# Antibody Fv designs against a Curtobacterium CdiI immunity protein domain-containing protein

Target (residues given without a prefix): MPDDVSPVDLVDLESLTKQYPHSWTLMGAYCTVDWRDEYETAERLYDDAFGRMNRGELEEIDAELGGIAAEYPTDDAIERLLDTIGTGLDPSLDTGRTPVQWLGDLRRHVRGLIDARDA

Starting Fv (heavy chain H: and light chain L:, each numbered sequentially): VH: QVQLVQSGAEVKKPGSSVKVSCKASGGTSNRYTMSWVRQAPGQGLEWMGGIIVSSGTANYAQKFQGRVTITADESTSTAYMELSSLRSEDTAVYYCARRVGIKGPGPTLNVWGQGTMVTVSS VL: QSVLTQPPSVSGAPGQRVTISCTGGNSNFGGPNFFHWYQQLPGAAPKLLIYGNDDRLSGVPDRFSGSQSGTSASLAITGLQADDEADYYCQSPDYVRKLVFFGGGTQLTVL

Structure prediction before any mutation:
Amino acid sequence: MPDDVSPVDLVDLESLTKQYPHSWTLMGAYCTVDWRDEYETAERLYDDAFGRMNRGELEEIDAELGGIAAEYPTDDAIERLLDTIGTGLDPSLDTGRTPVQWLGDLRRHVRGLIDARDA
Amino acid sequence: QVQLVQSGAEVKKPGSSVKVSCKASGGTSNRYTMSWVRQAPGQGLEWMGGIIVSSGTANYAQKFQGRVTITADESTSTAYMELSSLRSEDTAVYYCARRVGIKGPGPTLNVWGQGTMVTVSS
Amino acid sequence: QSVLTQPPSVSGAPGQRVTISCTGGNSNFGGPNFFHWYQQLPGAAPKLLIYGNDDRLSGVPDRFSGSQSGTSASLAITGLQADDEADYYCQSPDYVRKLVFFGGGTQLTVL
């Protein structure tokens, strides 16, 4: 049996991409199998993915990450989310942080970008 | 500057196998994916699969699953694509390709080998 | 399996504008899509022109541009030149299944 997306996962993915489109773009499209060849760190990848975004778009991302944190409050829940997306990013391997810690770090990074737009 | 150099043209009989090599030079990292793409005469591009060189993990297009094997040898900076049970419709140019220095959403293929013509005839 | 549909051929006169469409691609479950465009001159390997829908590779003239709307993408070429005569391919991935799909290709003729 291939370890493929199930019918339940397909329904979950459609909801996910509509609720959290910016987070989907980061984790699905930027964090492909070869992202590590082009980015030295996950933070440099975040900076590239969000670099063209204005303050309003960054606030949308912050809201998405808050929603994800509320919906997926545990390490196991976030790991399942990341597996469902099929992301090439591994919080432990790539950042040394637990999934919950990593999500908090990502959200803080986005808030730092928002603050930079005000300066 | 990364360059990809492939093995020479081959003529094969139906039912046999072919193994095409792709040697990378000028690169410094093994943290990349090498893709294999073929093109039959007068036809379009067809992605066959790819390999993450550092881990040896390969992914294959469903059409080729079971007939294609993609491997890599880090010590020689060489990737290989082996296609078995050859048929006349496998006559094509086979390319290796990878991303080099292109940020943004992937995967993208901006560095290509010169291509290897494989002719399958009886 | 995702199918990327391109017109088999397009044509234009020197100096004109042509567009090449790419439709029905990887929907990524209704989420954002990214399309990449390649040029292939006769006898040569494909060459990346546009990535991420609208980003031009260094050295590609600005008369080549890309755009995307939903599951469709378009490559526009303005100021058409004789050496633009080539085959053009769109490409988009399936991020979940880790697959890559090419469109069927479009032969551009400069008349």

All structures and binding effects described here were predicted by computation, and none was measured.

## 1. Design with H:P105W, L:N28L and L:V96F

Incorporating H:P105W, L:N28L and L:V96F was predicted to reduce affinity sharply, and the starting Fv remained the template. In the template, H:P105 in CDR-H3 packed against A29 and Y30, L:N28 in CDR-L1 grazed W24, and L:V96 in CDR-L3 lay against L13 and W24. The new design could not be placed reliably on the target, so its contacts were unknown. Large aromatic rings may have crowded sites suited to compact side chains, but no single swap could be blamed.

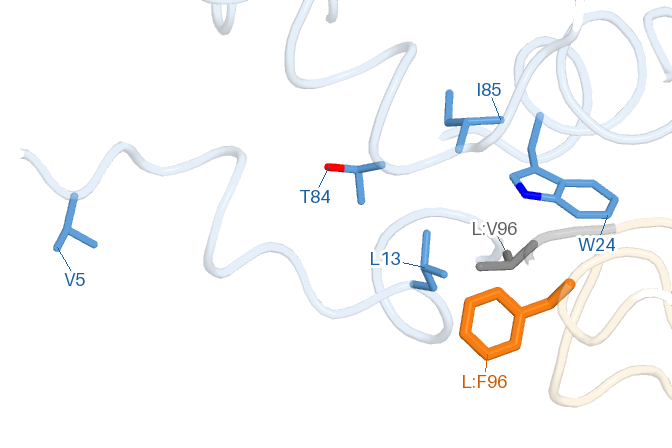
L:V96F is shown with target residues V5, L13, W24, T84 and I85, with the old side chain gray, the new one orange and the target blue. Dashes in these pictures mark polar contacts in a single prediction; the text goes by what most predictions agree on, which may be fewer bonds.

## 2. Design with L:P32G

L:P32G emerged as a predicted gain for binding, and this design became the template. The CDR-L1 proline had packed against W24, whereas glycine made no lasting contact. The backbone hydrogen bond from H:I102 to E38 also disappeared. These losses did not explain the gain, although a more flexible loop may have settled more comfortably in this sequence context.

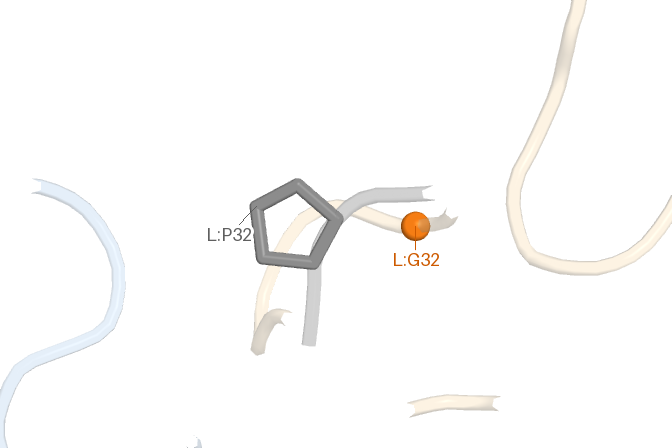
L:P32G is shown with the old binder laid onto the new pose and no target residue near enough to draw.

## 3. Design with H:G106N and L:F29H

The sequence containing H:G106N and L:F29H bound more loosely in the prediction and was set aside. In CDR-H3, H:N106 kept the glycine's main-chain hydrogen bond with A29, hydrogen-bonded to T32 and D34, and packed on T32, while H:P105 lost its packing on A29. In CDR-L1, L:F29 had brushed T17, P21 and W24, and the more polar histidine only brushed W24 and T25. The new hydrogen bonds may not have repaid the cost of displacing water, but the swaps could not be judged separately.

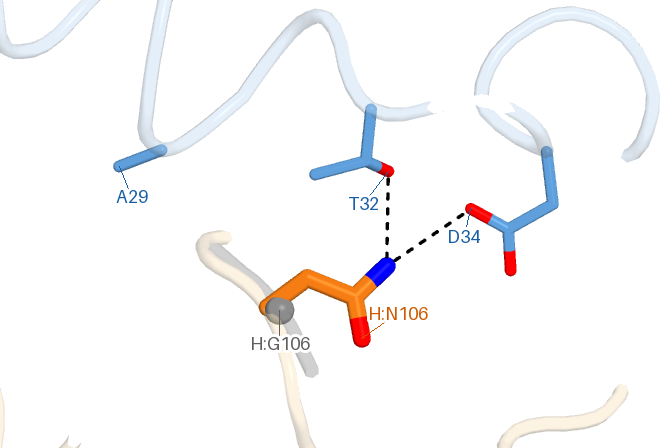
H:G106N is shown with target residues A29, T32 and D34.

## 4. Design with H:S29N and H:R99H

Introducing H:S29N and H:R99H lowered the predicted affinity, leaving the template unchanged. In CDR-H1, asparagine turned the serine's faint contact with D37 into a hydrogen bond. In CDR-H3, H:R99 had formed a salt bridge with D34 and a hydrogen bond to T32, whereas histidine scarcely reached D34. L:V96 also exchanged W24 for E14 as a packing partner. Histidine is shorter than arginine and mostly uncharged, so the broken salt bridge was a plausible, though not isolated, cause.

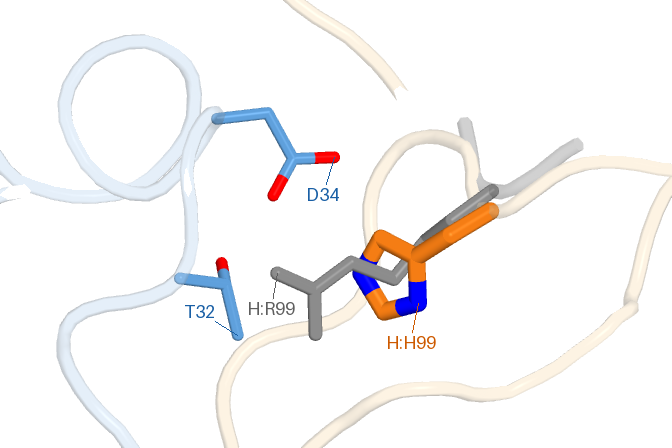
H:R99H is shown with target residues T32 and D34.

## 5. Design with H:P105F and L:N28D

Together, H:P105F and L:N28D amounted to a large predicted loss for binding and were discarded. H:F105 still packed on Y30 but met A29 through a main-chain hydrogen bond instead of packing. Its neighbor H:G104 lost a backbone hydrogen bond to Y39, while H:R99 gained packing on T32. L:N28 had made no stable contact, and aspartate brought a negative charge close to E14. Both repulsion and distortion of CDR-H3 without its rigid proline could have contributed.

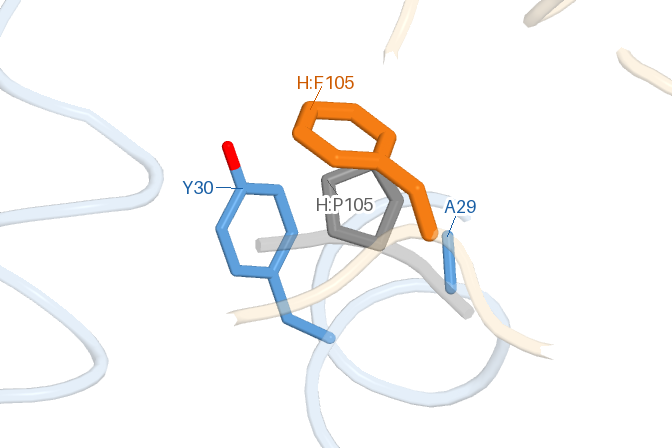
H:P105F is shown with target residues A29 and Y30.

## 6. Design with H:R31L, H:Y32W and L:K98R

The sequence carrying H:R31L, H:Y32W and L:K98R was modelled as a weaker binder and was not kept. In CDR-H1, H:L31 replaced a like-charge approach to R36 with packing, and H:W32 made a backbone hydrogen bond to D37 where tyrosine had grazed V33 and D34. In CDR-L3, L:K98 had hydrogen-bonded to the I85 backbone; arginine instead bonded to the backbone of G86 and T87 and packed on V33.

The pose shifted, however. H:R99 lost its hydrogen bond to T32 and L:F34 its packing on Y30, while H:K103 traded packing on E38 for a hydrogen bond to its backbone. New packing of H:T33 on D34 and H:R99 on E38 apparently did not compensate.

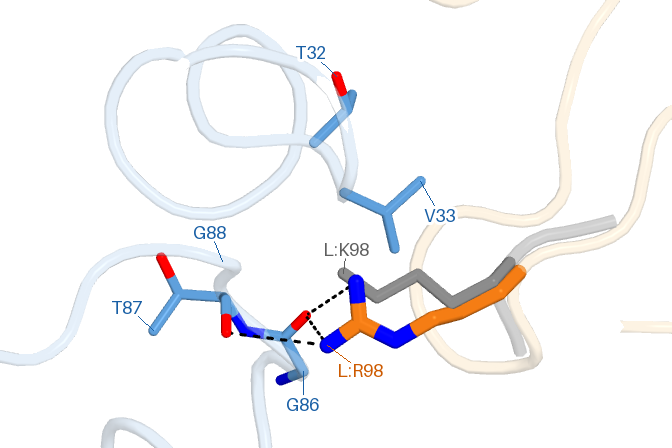
L:K98R is shown with target residues T32, V33, G86, T87 and G88, with the old binder laid onto the new pose.

## 7. Design with H:I102L

Incorporating H:I102L left the predicted affinity essentially unaltered, and the template was retained. Both isoleucine and leucine made only marginal contact with E38, although neighboring H:G101 lost its backbone hydrogen bond to that residue. The side chain at this CDR-H3 position seemed too little engaged for its branching to matter.

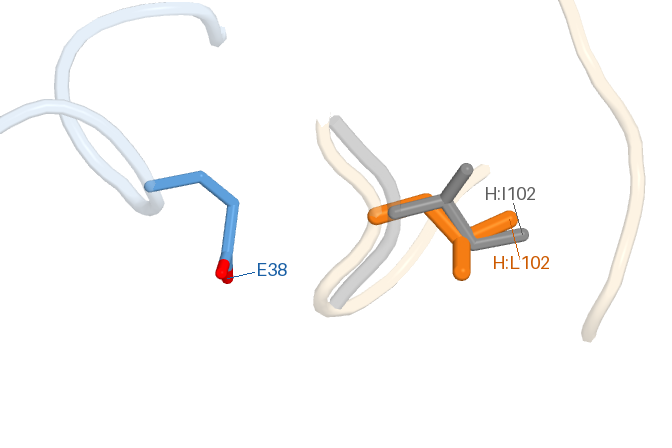
H:I102L is shown with target residue E38.

## 8. Design with L:F29Y and L:G30I

The pair L:F29Y and L:G30I was a computed loss for binding and was not carried forward. L:F29 had lightly touched T17, P21 and W24, and L:G30 had skimmed T17 and P21. Neither replacement held a persistent contact. A branched side chain in place of glycine may have restricted the CDR-L1 backbone or held it off the target's helical surface.

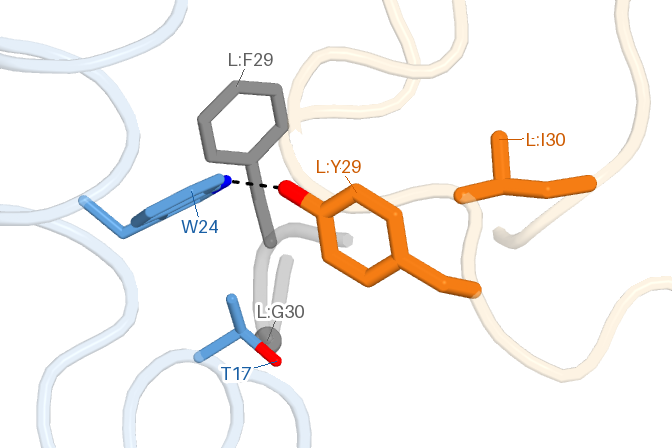
L:G30I and L:F29Y are shown with target residues T17 and W24, with the old binder laid onto the new pose.

## 9. Design with L:F29Y

The sequence containing L:F29Y alone bound with about the same predicted tightness, so the template stood. Tyrosine packed against E14 in place of the phenylalanine's glancing contacts with T17, P21 and W24. Because the added hydroxyl was tolerated, the loss in design 8 probably arose from L:G30I, alone or in combination with the tyrosine.

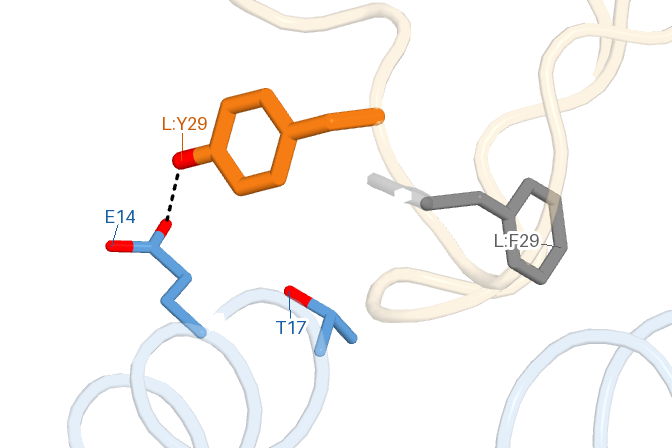
L:F29Y is shown with target residues E14 and T17, with the old binder laid onto the new pose.

## 10. Design with H:G106Q and L:D54Q

Incorporating H:G106Q and L:D54Q boosted the predicted affinity, giving a new template. H:Q106 preserved the main-chain hydrogen bond with A29 and added packing on T32. In CDR-L2, L:Q54 packed on R52 where aspartate had formed a salt bridge. H:G104 gained a backbone hydrogen bond to D48 and H:Y32 packed on D34, while H:P105 lost its packing on A29.

Asparagine at H:106 had also packed on T32 in design 3, so that contact did not guarantee a gain. Glutamine's longer reach may have fitted better, or removing a negative charge may have suited this acidic target; the contributions were not separated.

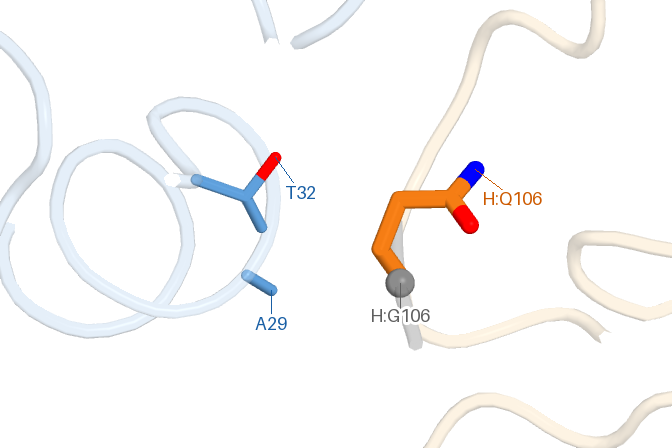
H:G106Q is shown with target residues A29 and T32.

## 11. Design with H:I102L, L:F29Y and L:G32P

The combination of H:I102L, L:F29Y and L:G32P was a predicted gain for binding and became the template. H:L102 made a backbone hydrogen bond to E38, which isoleucine had only grazed. L:Y29 kept the phenylalanine's packing on T17, added W24, and hydrogen-bonded to both the side chain and backbone of T25. The restored L:P32 packed on T25, which glycine had scarcely touched. L:G30 and L:Y95 gained backbone hydrogen bonds to T17 and W24, respectively, and L:R97 packed on L10, while L:V96 left T17 and W24.

On an earlier template, the first two swaps had each been neutral, and glycine had been preferred to proline in the starting Fv. The benefit therefore seemed to depend on context, perhaps with proline steadying a loop shape that presented the tyrosine hydroxyl to T25.

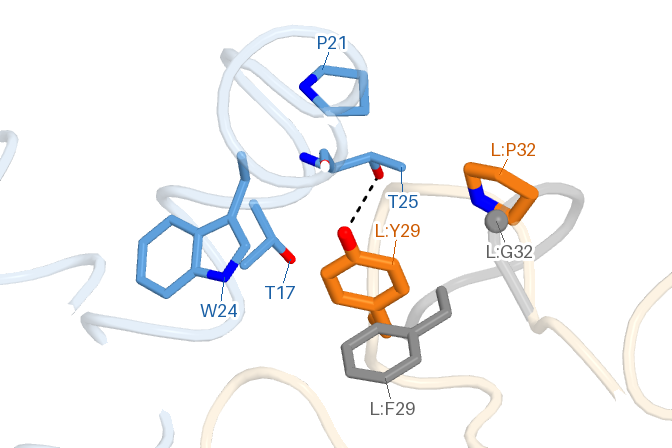
L:F29Y and L:G32P are shown with target residues T17, P21, W24 and T25, with the old binder laid onto the new pose.

## 12. Design with H:G104S and L:G30F

The sequence containing H:G104S and L:G30F bound far more loosely in the prediction and was dropped. The backbone of H:G104 had hydrogen-bonded to Y39 and D48, whereas serine merely brushed A29. L:F30 packed on T17 and K18 but lacked the glycine's backbone hydrogen bond to T17. The contacts of H:Y32 with D34, H:L102 with E38 and L:N28 with E14 were also lost, although H:Q106 bonded to D34 and L:V96 regained W24. Either glycine, or both, may have allowed a close backbone approach that a side chain prevented.

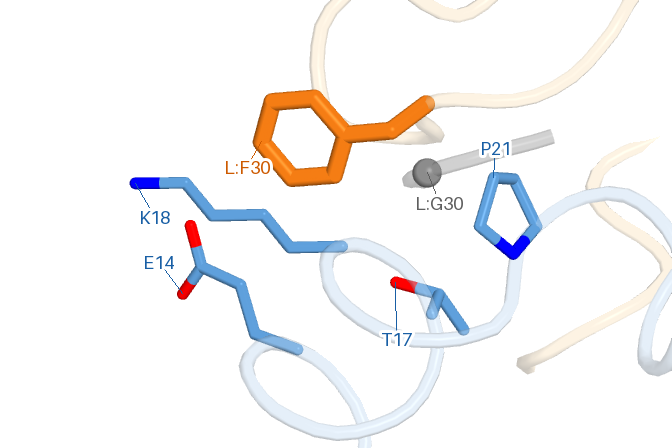
L:G30F is shown with target residues E14, T17, K18 and P21.

## 13. Design with H:R31L

Introducing H:R31L alone reduced the predicted affinity, and the template was kept. The arginine had hydrogen-bonded to the V33 backbone, which a leucine side chain cannot do, and leucine found no stable contact. H:Y32 gained packing and a hydrogen bond with D37, evidently without making up the difference. Arginine's polar tip and positive charge probably suited this acidic region, consistent with design 6.

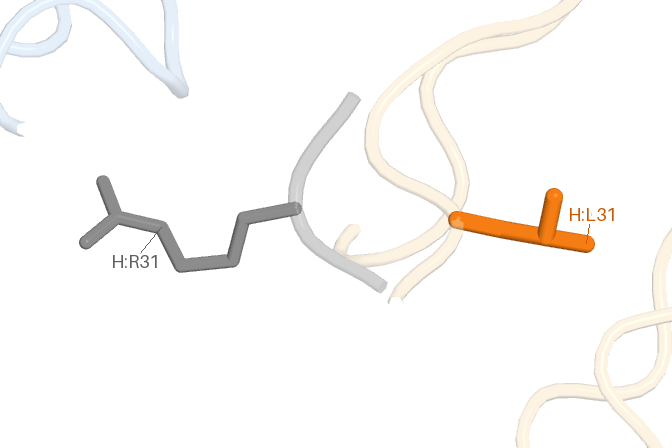
H:R31L is shown with the old binder laid onto the new pose and no target residue close enough to draw.

## 14. Design with H:R99K and H:K103Y

H:R99K and H:K103Y together were a large computed loss for binding and were not adopted. H:R99 had engaged T32 by hydrogen bonding, D34 by a salt bridge and E38 by packing; lysine only grazed D34 and E38. H:K103 had lain against E38 and Y39, whereas tyrosine kept no regular contact. The pose moved, removing the backbone hydrogen bonds of H:G101 and H:L102 to E38 and the packing of H:Y32 on D34. New contacts formed between H:I52 and D34, L:N28 and W24, and L:Y29 and L13. As in design 4, arginine's reach and broad guanidinium group appeared hard to replace, though the lost charge at H:103 may also have mattered.

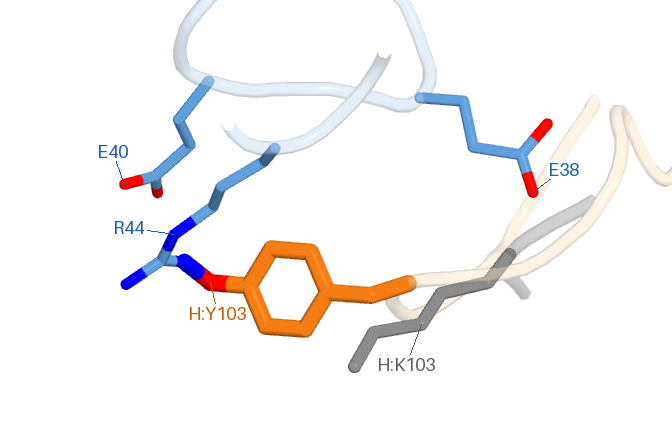
H:K103Y is shown with target residues E38, E40 and R44, with the old binder laid onto the new pose.

## The final design and the target's preferences

Design 11 was the best overall, with a confidently modelled interface and far better predicted binding than the starting Fv. It differed from the start by H:I102L, H:G106Q, L:F29Y and L:D54Q, the proline at L:32 having been removed and restored.

Final sequence: VH: QVQLVQSGAEVKKPGSSVKVSCKASGGTSNRYTMSWVRQAPGQGLEWMGGIIVSSGTANYAQKFQGRVTITADESTSTAYMELSSLRSEDTAVYYCARRVGLKGPQPTLNVWGQGTMVTVSS VL: QSVLTQPPSVSGAPGQRVTISCTGGNSNYGGPNFFHWYQQLPGAAPKLLIYGNQDRLSGVPDRFSGSQSGTSASLAITGLQADDEADYYCQSPDYVRKLVFFGGGTQLTVL

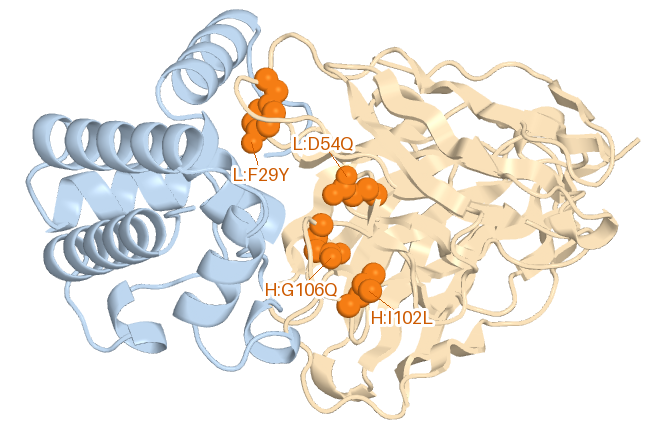
The final complex is shown with the target pale blue, the binder pale orange and side chains that differ from the start as orange spheres.

Along the target's stretch from T32 to Y39, the predictions favored long, basic side chains: H:R99 at T32 and D34, H:R31 at the V33 backbone, and H:K103 against E38 and Y39. They also favored a CDR-H3 that bound through its backbone, with H:G101 and H:L102 at E38, H:G104 at Y39 and D48, and H:Q106 at A29, around a compact H:P105 on Y30.

On the helical surface of T17, W24 and T25, the preferred arrangement combined a hydrogen-bonding aromatic residue, L:Y29, with L:G30 and L:P32. Nonpolar L:V96 covered L10 and L13. At R52, the salt bridge from L:D55 remained, and neutral glutamine was acceptable at L:54.

The predictions argued against replacing H:R31 and, from combined swaps only, against replacing H:R99, placing aromatic rings at H:103 or H:105, adding side chains at H:104 or L:30, and bringing an acid near E14. Extra side-chain contacts were generally a poor trade when existing backbone hydrogen bonds or the pose were lost.